# Fitting a nanobody to a DUF4412 protein

How can one binder suit a surface where oily rings lie beside charged side chains? This site on a DUF4412 domain-containing protein from a Bacteroidota bacterium poses that problem: burying nonpolar groups is generally favorable, while taking water away from charges has a cost.

Target sequence: MQRWWAFVLWSSLTLGSSRAYAQGEVFKAPTRPFEGFIFYKVRFRGPAAESLKENNPPTEMQLYIRGNRFLINEAGGNFPISRLYDPDSDWMYVLDPLYKRAFKYEKYRKKARNYPATYTGDSLQILGLWCYEFVVKKPDEEITYYVNPKYRVDLSLFAGKKRAQAFFLNEGLYGAIPLKMIRKRKDLTIEVVAYIVKAIRLDPRTLKIPKDYEILGYDYRR

Starting nanobody (VHH) sequence: QVQLQESGGGLVQAGSSLRLACAATGSTSGIALMGWYRQAPGKQRGMVAIIGNFQMRIYADSVKGRFTISRDNAKNTVYLQMNSLKPEDTATYYCHAITKVEYGDTYSSEDYWGQGTQVTVSS

The predicted pose of the binder on its target:
């Protein structure tokens, strides 16, 4: 009796999760984690975009990654911003090369919510790479991701790392690094599209805080 | 429509230094990356060094510590300082640039190559 009930529930969950099963098929083959860099353009659309653009937000983003070390540069706005994750300390840092300083930062604590990524069945080419379309629906926002399964991080390298923050740290996409993202809110759409993808060996020392930098903490909890 | 002109190649003895230069002309404002590649006879063209507009420098393992890439933004010129040259560094060295291309609602890139300059390192 309980076996039949559990089998029925399993079948219902499987049927209701047919896209999740197809999603697993996209990522089934083992691959080496991506190492190298990806450069993105950022565009703003919708009724709120013109007001936002008056504040000169970043229009470019650059990702450099090797293993569980990454650097994200934001450019084209008023001030360039470099964000580095150091897995040894498990801190995110904002780099200030002018004064040779690195500032620890931590996001606000929020309840964790897992929003599933759903494969739509659609695909397109980005930079000659077949990318598969996944959607994440949140109450106030819908995010569309375009991912190639050969371009992903090894999420196991981030196990137990609480402070790593990046757009590609998403279990629902098995660590796939989006080559295109569309974040759609009521009055604003943000589009992020890769224009360079280069798989290349990086020296891990270029993804560390330089030795002559002063490391400073910011404690926003006080 | 970017043109790349290399200079500075030649024949030198092992242990010597050379400095290659690559001047970019034309529509240079869209250049996202510049770099140097090399090709020895019978081998595929391989990356030597890349420099981006955010001062990230990337080197092949075989040249790290011996070669330095740099950029003069005022001249749109990229340099490769090659120290402690070895016979294994013998190759044609090509300047490379990647430009950002916008069309429609998407982006891509285009590659531009120089004609190459020969570097020969004798033992």

Nothing here is measured; all structures and outcomes are computed predictions. Numbering runs sequentially along each chain, not by an antibody scheme. All changes are in the binder, whose binding loops are CDR1, CDR2 and CDR3. Each round is compared with the working design, the best so far.

## Round 1

Q: Binder Leu33 (CDR1) rests against target Phe37, Phe39 and Ile196, and binder Phe54 (CDR2) against target Gln62, Asn73, Ala75 and Pro80. Tell me whether p.Leu33Gly with p.Phe54Asn affects binding.

A: It seems to: predicted binding weakens greatly, and the starting design stays. The variant cannot be placed reliably on the target. Lost nonpolar surface is a likely cause, though neither change is tested alone.

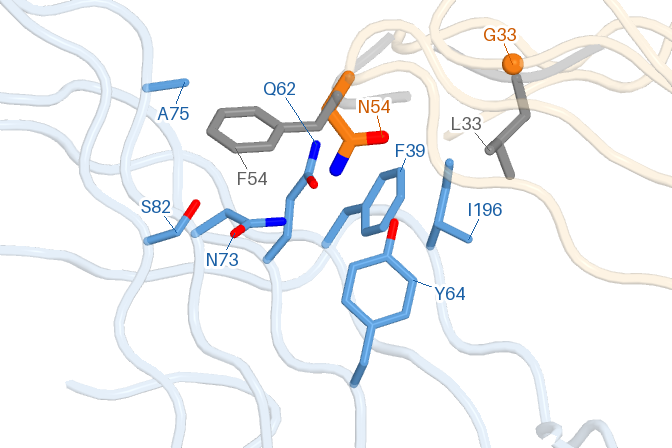
Changes p.Leu33Gly and p.Phe54Asn are overlaid on the earlier pose, with old side chains gray, new ones orange, and target residues, including Phe39, Gln62 and Asn73, blue. Dashes in these pictures mark polar contacts in a single prediction; only those that persist from model to model count as bonds in the text.

## Round 2

Q: Binder Arg57 (CDR2) only grazes target Thr206. How does p.Arg57Phe change affinity?

A: It is predicted to lower it, so arginine stays. Phenylalanine also grazes Thr206, while binder Met56 gains contact with target Leu71, and binder Tyr107 with target Val193. These contacts do not explain the loss.

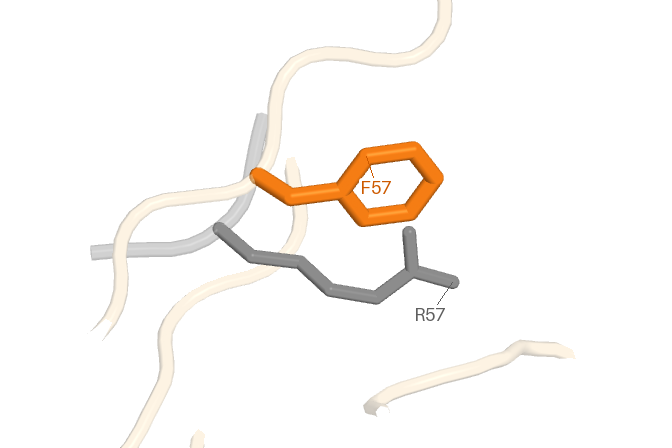
Change p.Arg57Phe is shown, with no target residue near enough to draw.

## Round 3

Q: Binder Leu33 meets target Phe37, Phe39 and Ile196. Binder Lys100 (CDR3) forms a salt bridge with target Glu60, touches Tyr195 and lies near the like-charged Lys41. True or false: p.Leu33Phe with p.Lys100Arg changes binding very little.

A: False; predicted binding deteriorates sharply, and both changes are dropped. No dependable binding arrangement emerges. The rigid ring may crowd the target's aromatic patch, but the larger arginine could also be responsible.

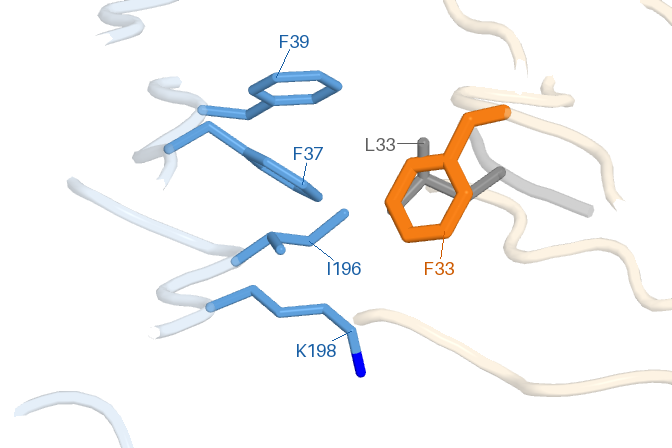
Change p.Leu33Phe is shown with target Phe37, Phe39, Ile196 and Lys198.

## Round 4

Q: Binder Phe54 lies against target Gln62, Asn73, Ala75 and Pro80. Is binding enhanced by p.Phe54Met?

A: Yes, predicted binding is enhanced, and Met54 joins the working design. It keeps the same partners, and its flexible chain may fit this partly polar surface better than a flat ring. Binder Met56 also reaches target Leu71, although that contact accompanies a loss in round 2.

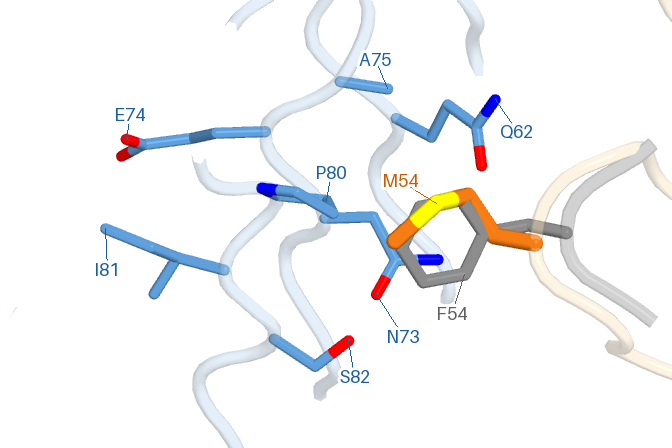
Change p.Phe54Met is shown with target residues including Gln62, Asn73, Ala75 and Pro80.

## Round 5

Q: Binder Arg57 brushes target Thr206, and binder Ser108 (CDR3) brushes target Leu127 and Tyr195. Tell me whether p.Arg57Ser with p.Ser108Arg affects binding.

A: It seems to: modelled binding weakens, and neither change is kept. Both new residues remain at the margin, and binder Ile50 gains contact with target Phe37. The contacts offer no clear cause.

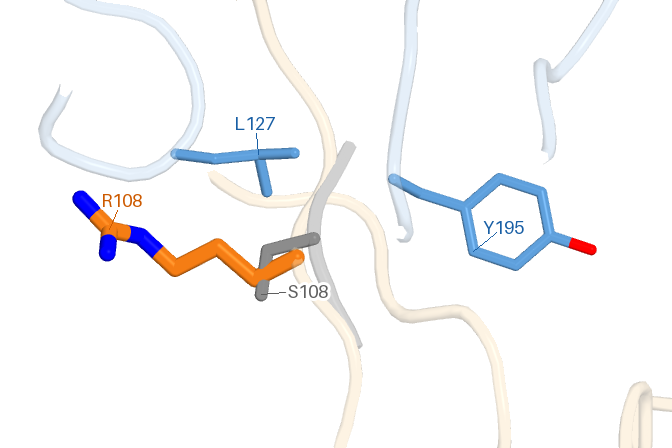
Change p.Ser108Arg is shown with target Leu127 and Tyr195.

## Round 6

Q: Binder Leu33 now touches target Phe37 and Phe39, while binder Gly52 (CDR2) has no consistent partner. How does p.Leu33Ile with p.Gly52Ser change affinity?

A: The pair is predicted to raise it, and both changes are carried forward. Ile33 keeps leucine's contacts, while Ser52 meets target Phe39 and hydrogen-bonds to target Tyr64. Binder Ile50 gains contact with target Phe37, and binder Asp105 a backbone hydrogen bond with target Arg43. Serine plausibly fills a small gap and satisfies the tyrosine hydroxyl, but isoleucine's shape may contribute too.

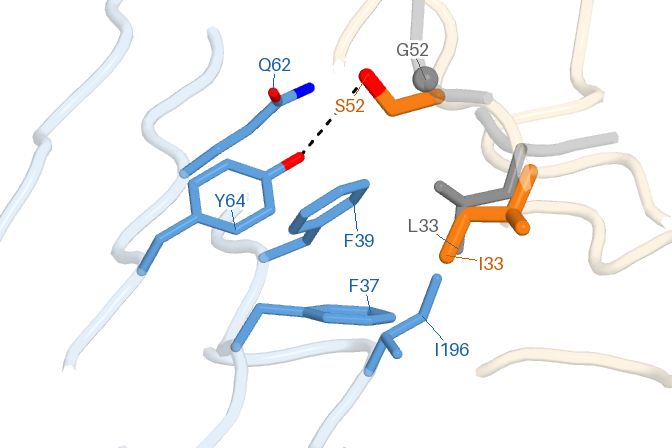
Changes p.Leu33Ile and p.Gly52Ser are shown with target residues including Phe37, Phe39 and Tyr64.

## Round 7

Q: Binder Lys100 pairs with target Glu60 and lies against target Lys41 and Tyr195. Binder Tyr107 (CDR3) covers target Lys41, Arg43 and Val193. True or false: p.Lys100Leu with p.Tyr107Leu changes binding very little.

A: True, as modelled, so the working design stands. Leu100 retains the packing but loses the salt bridge, and Leu107 holds target Lys41 and Val193 but not Arg43. Binder Asn53 gains a hydrogen bond to target Glu60, and binder Glu102 a salt bridge to target Lys41. These gains and relief of lysine repulsion may offset the losses.

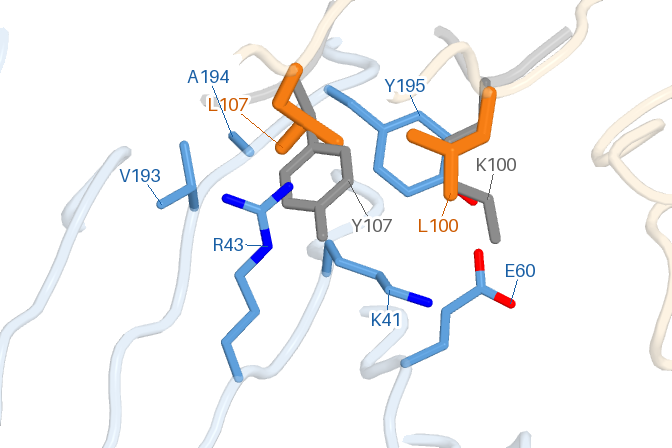
Changes p.Lys100Leu and p.Tyr107Leu are shown with target residues including Lys41, Glu60 and Val193.

## Round 8

Q: Binder Tyr107 covers target Lys41, Arg43 and Val193, while binder Ser108 skims target Leu127 and Tyr195. Is binding enhanced by p.Tyr107Leu with p.Ser108Val?

A: No, predicted binding is diminished, and the pair is discarded. Leu107 meets target Lys41 and Tyr195, Val108 finds no lasting partner, and binder Glu102 pairs with target Lys41. Losing the ring's coverage or leaving valine exposed could account for the decline.

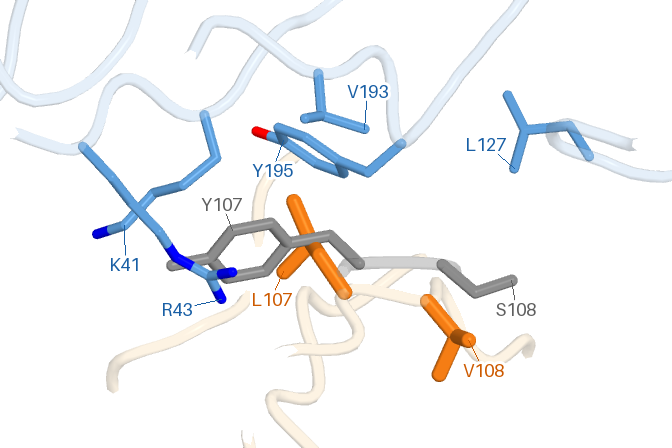
Changes p.Tyr107Leu and p.Ser108Val are shown with target residues including Lys41, Leu127 and Tyr195.

## Round 9

Q: Binder Ser108 scarcely reaches target Leu127 and Tyr195. Tell me whether p.Ser108Arg alone affects binding.

A: It doesn't appear to in the prediction, so serine stays. Arginine makes no stable contact. Shifts elsewhere may cancel: for example, binder Glu102 pairs with target Lys41, while binder Ala32 leaves target Tyr195. This points toward p.Arg57Ser as the liability in round 5, although the working design differs.

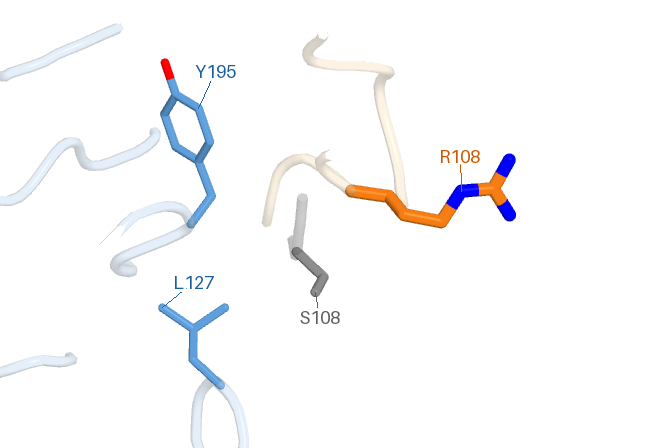
Change p.Ser108Arg is shown with target Leu127 and Tyr195.

## Round 10

Q: Binder Lys100 contacts target Lys41, Glu60 and Tyr195, and binder Tyr107 contacts target Lys41, Arg43 and Val193. How does p.Lys100Leu with p.Tyr107Val change affinity?

A: The pair is expected to raise it, and both changes enter the working design. Leu100 rests on target Lys41 and Tyr195, shedding both the repulsion and the salt bridge. Val107 touches target Lys41, Val193 and Tyr195. Binder Glu102 packs and pairs with target Lys41, and binder Gly104 gains a backbone hydrogen bond to target Arg43.

Only position 107 differs from round 7, so valine is favored over leucine there when Leu100 is present. Its compact shape may let the loop settle against the target's strands.

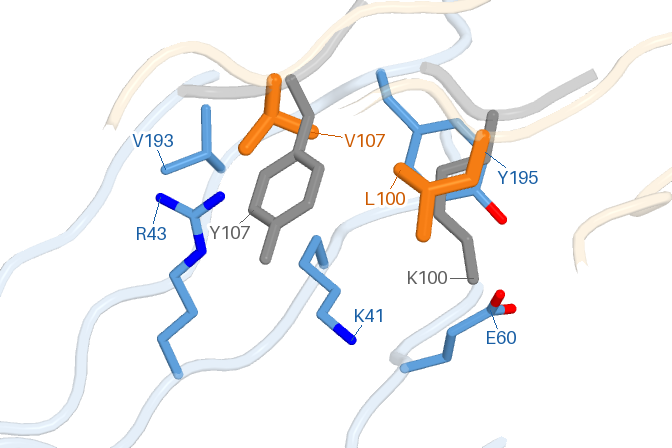
Changes p.Lys100Leu and p.Tyr107Val are shown with target residues including Lys41, Val193 and Tyr195.

## Round 11

Q: Binder Arg57 grazes target Thr206, and binder Ser108 grazes target Leu127 and Tyr195. True or false: p.Arg57Lys with p.Ser108Phe changes binding very little.

A: True; computed binding is about the same, and neither change is adopted. Both contacts remain glancing. Unlike phenylalanine or serine, lysine preserves the positive charge at 57, which may be why it is tolerated.

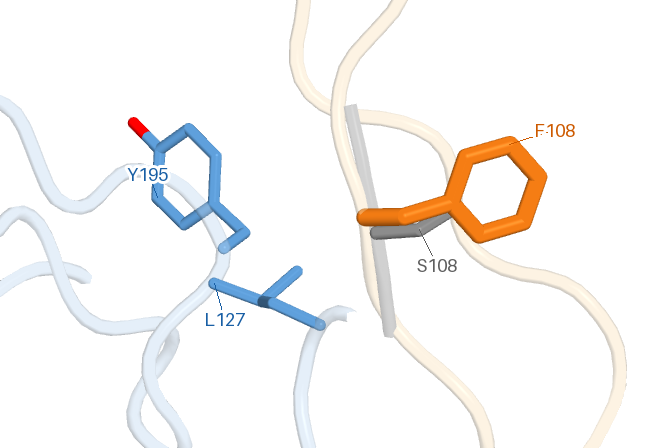
Change p.Ser108Phe is shown with target Leu127 and Tyr195.

## Round 12

Q: Binder Asp105 (CDR3) makes a backbone hydrogen bond to target Arg43 and a salt bridge with target Arg45. Is binding enhanced by p.Asp105Asn?

A: No, predicted binding is essentially unaltered, and aspartate remains. Asparagine keeps the backbone bond and hydrogen-bonds to Arg45, suggesting that a neutral polar partner suffices.

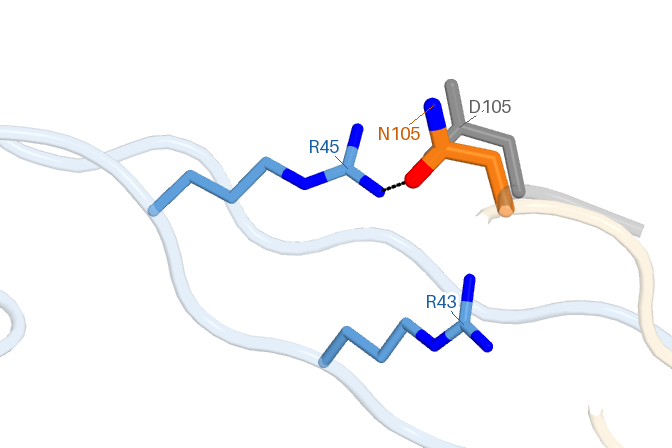
Change p.Asp105Asn is shown with target Arg43 and Arg45.

## Round 13

Q: Binder Ser52 sits against target Phe39 and hydrogen-bonds to target Tyr64. Tell me whether p.Ser52Arg affects binding.

A: It seems to: predicted binding weakens drastically, so serine is retained. No trustworthy placement is found. A long, charged side chain probably cannot fit beside these aromatic rings.

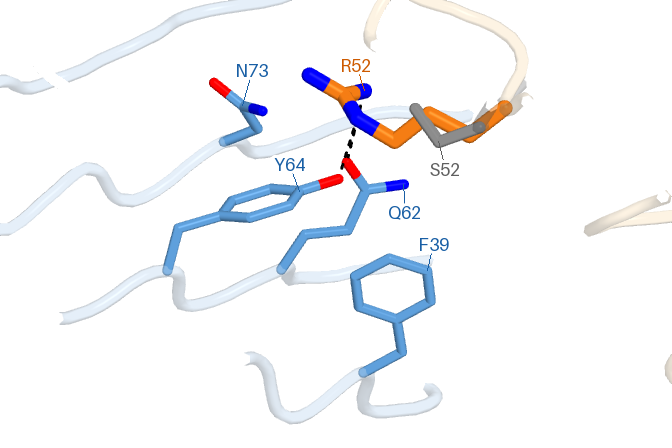
Change p.Ser52Arg is shown with target Phe39, Gln62, Tyr64 and Asn73.

## Round 14

Q: Binder Ser52 touches target Phe39 and offers its hydroxyl to target Tyr64. How does p.Ser52Pro change affinity?

A: It is predicted to lower it, and the change is rejected. Proline touches target Phe37, Phe39 and Tyr64, and binder Asn53 takes over the hydrogen bond. However, binder Met54 loses target Asn73, Ala75 and Pro80, suggesting that proline's constrained backbone distorts CDR2.

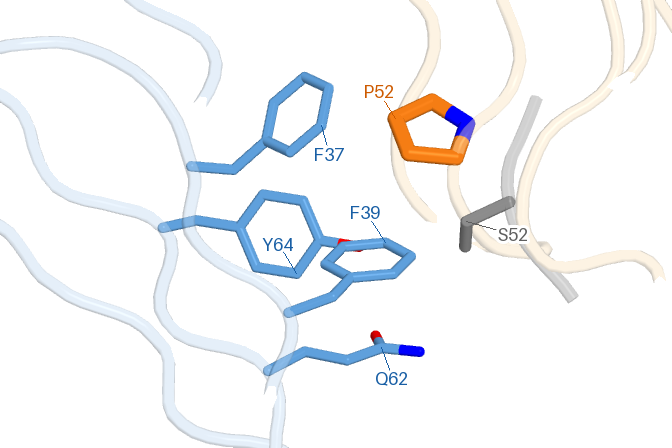
Change p.Ser52Pro is shown with target Phe37, Phe39, Gln62 and Tyr64.

## Round 15

Q: Binder Gly104 (CDR3) hydrogen-bonds through its backbone to target Arg43. True or false: p.Gly104Glu changes binding very little.

A: True, according to the prediction, and glycine stays. Glutamate loses that bond and only brushes Arg43. Loose attraction between the opposite charges may compensate.

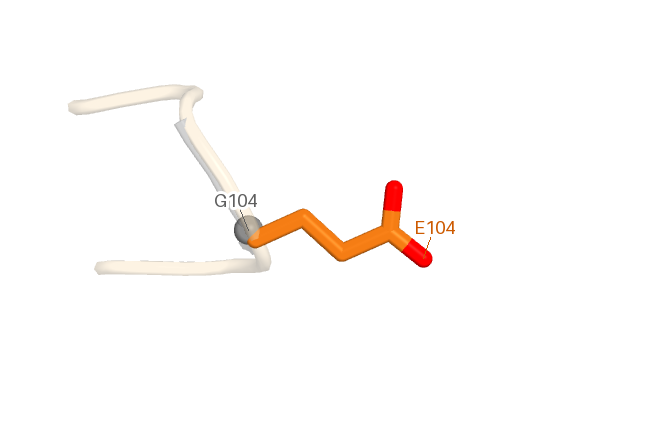
Change p.Gly104Glu is shown, with no target residue near enough to draw.

## The resulting design

The best design overall comes from round 10 and carries p.Leu33Ile, p.Gly52Ser, p.Phe54Met, p.Lys100Leu and p.Tyr107Val. It is predicted to bind far better than the start, with a confidently modelled interface.

Final sequence: QVQLQESGGGLVQAGSSLRLACAATGSTSGIAIMGWYRQAPGKQRGMVAIISNMQMRIYADSVKGRFTISRDNAKNTVYLQMNSLKPEDTATYYCHAITLVEYGDTVSSEDYWGQGTQVTVSS

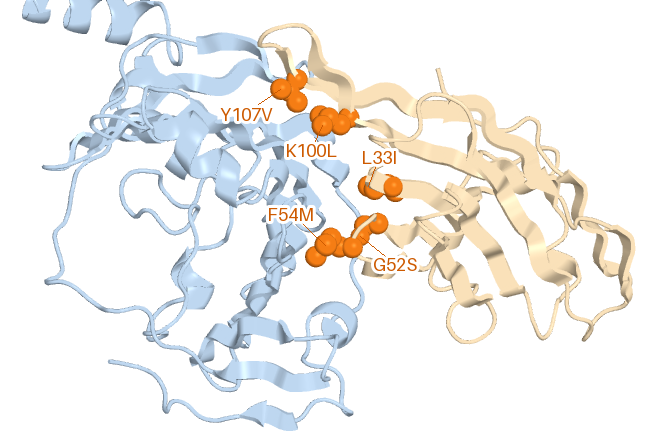
The final complex shows the target in pale blue, the binder in pale orange and the changed side chains as orange spheres.

## What this target wants

The predictions favor aliphatic side chains over the target's nonpolar patch: binder Ile33 on target Phe37, Phe39 and Ile196, supported by the untested binder Ile50, Ile58 and Ile98. In CDR2, they favor a small hydrogen-bonding residue at 52, facing target Tyr64, and flexible methionine at 54.

In CDR3, they favor leucine at 100 together with compact valine at 107, around target Lys41 and Tyr195. Binder Glu102 and a polar residue at 105 meet the target's basic side chains. Positive charge at binder position 57 seems worth keeping, while the changes tried at 104 and 108 offer no evident gain.

The predictions argue against arginine or proline at binder position 52. With less certainty, because those changes come in pairs, they also disfavor glycine or phenylalanine at 33 and asparagine at 54.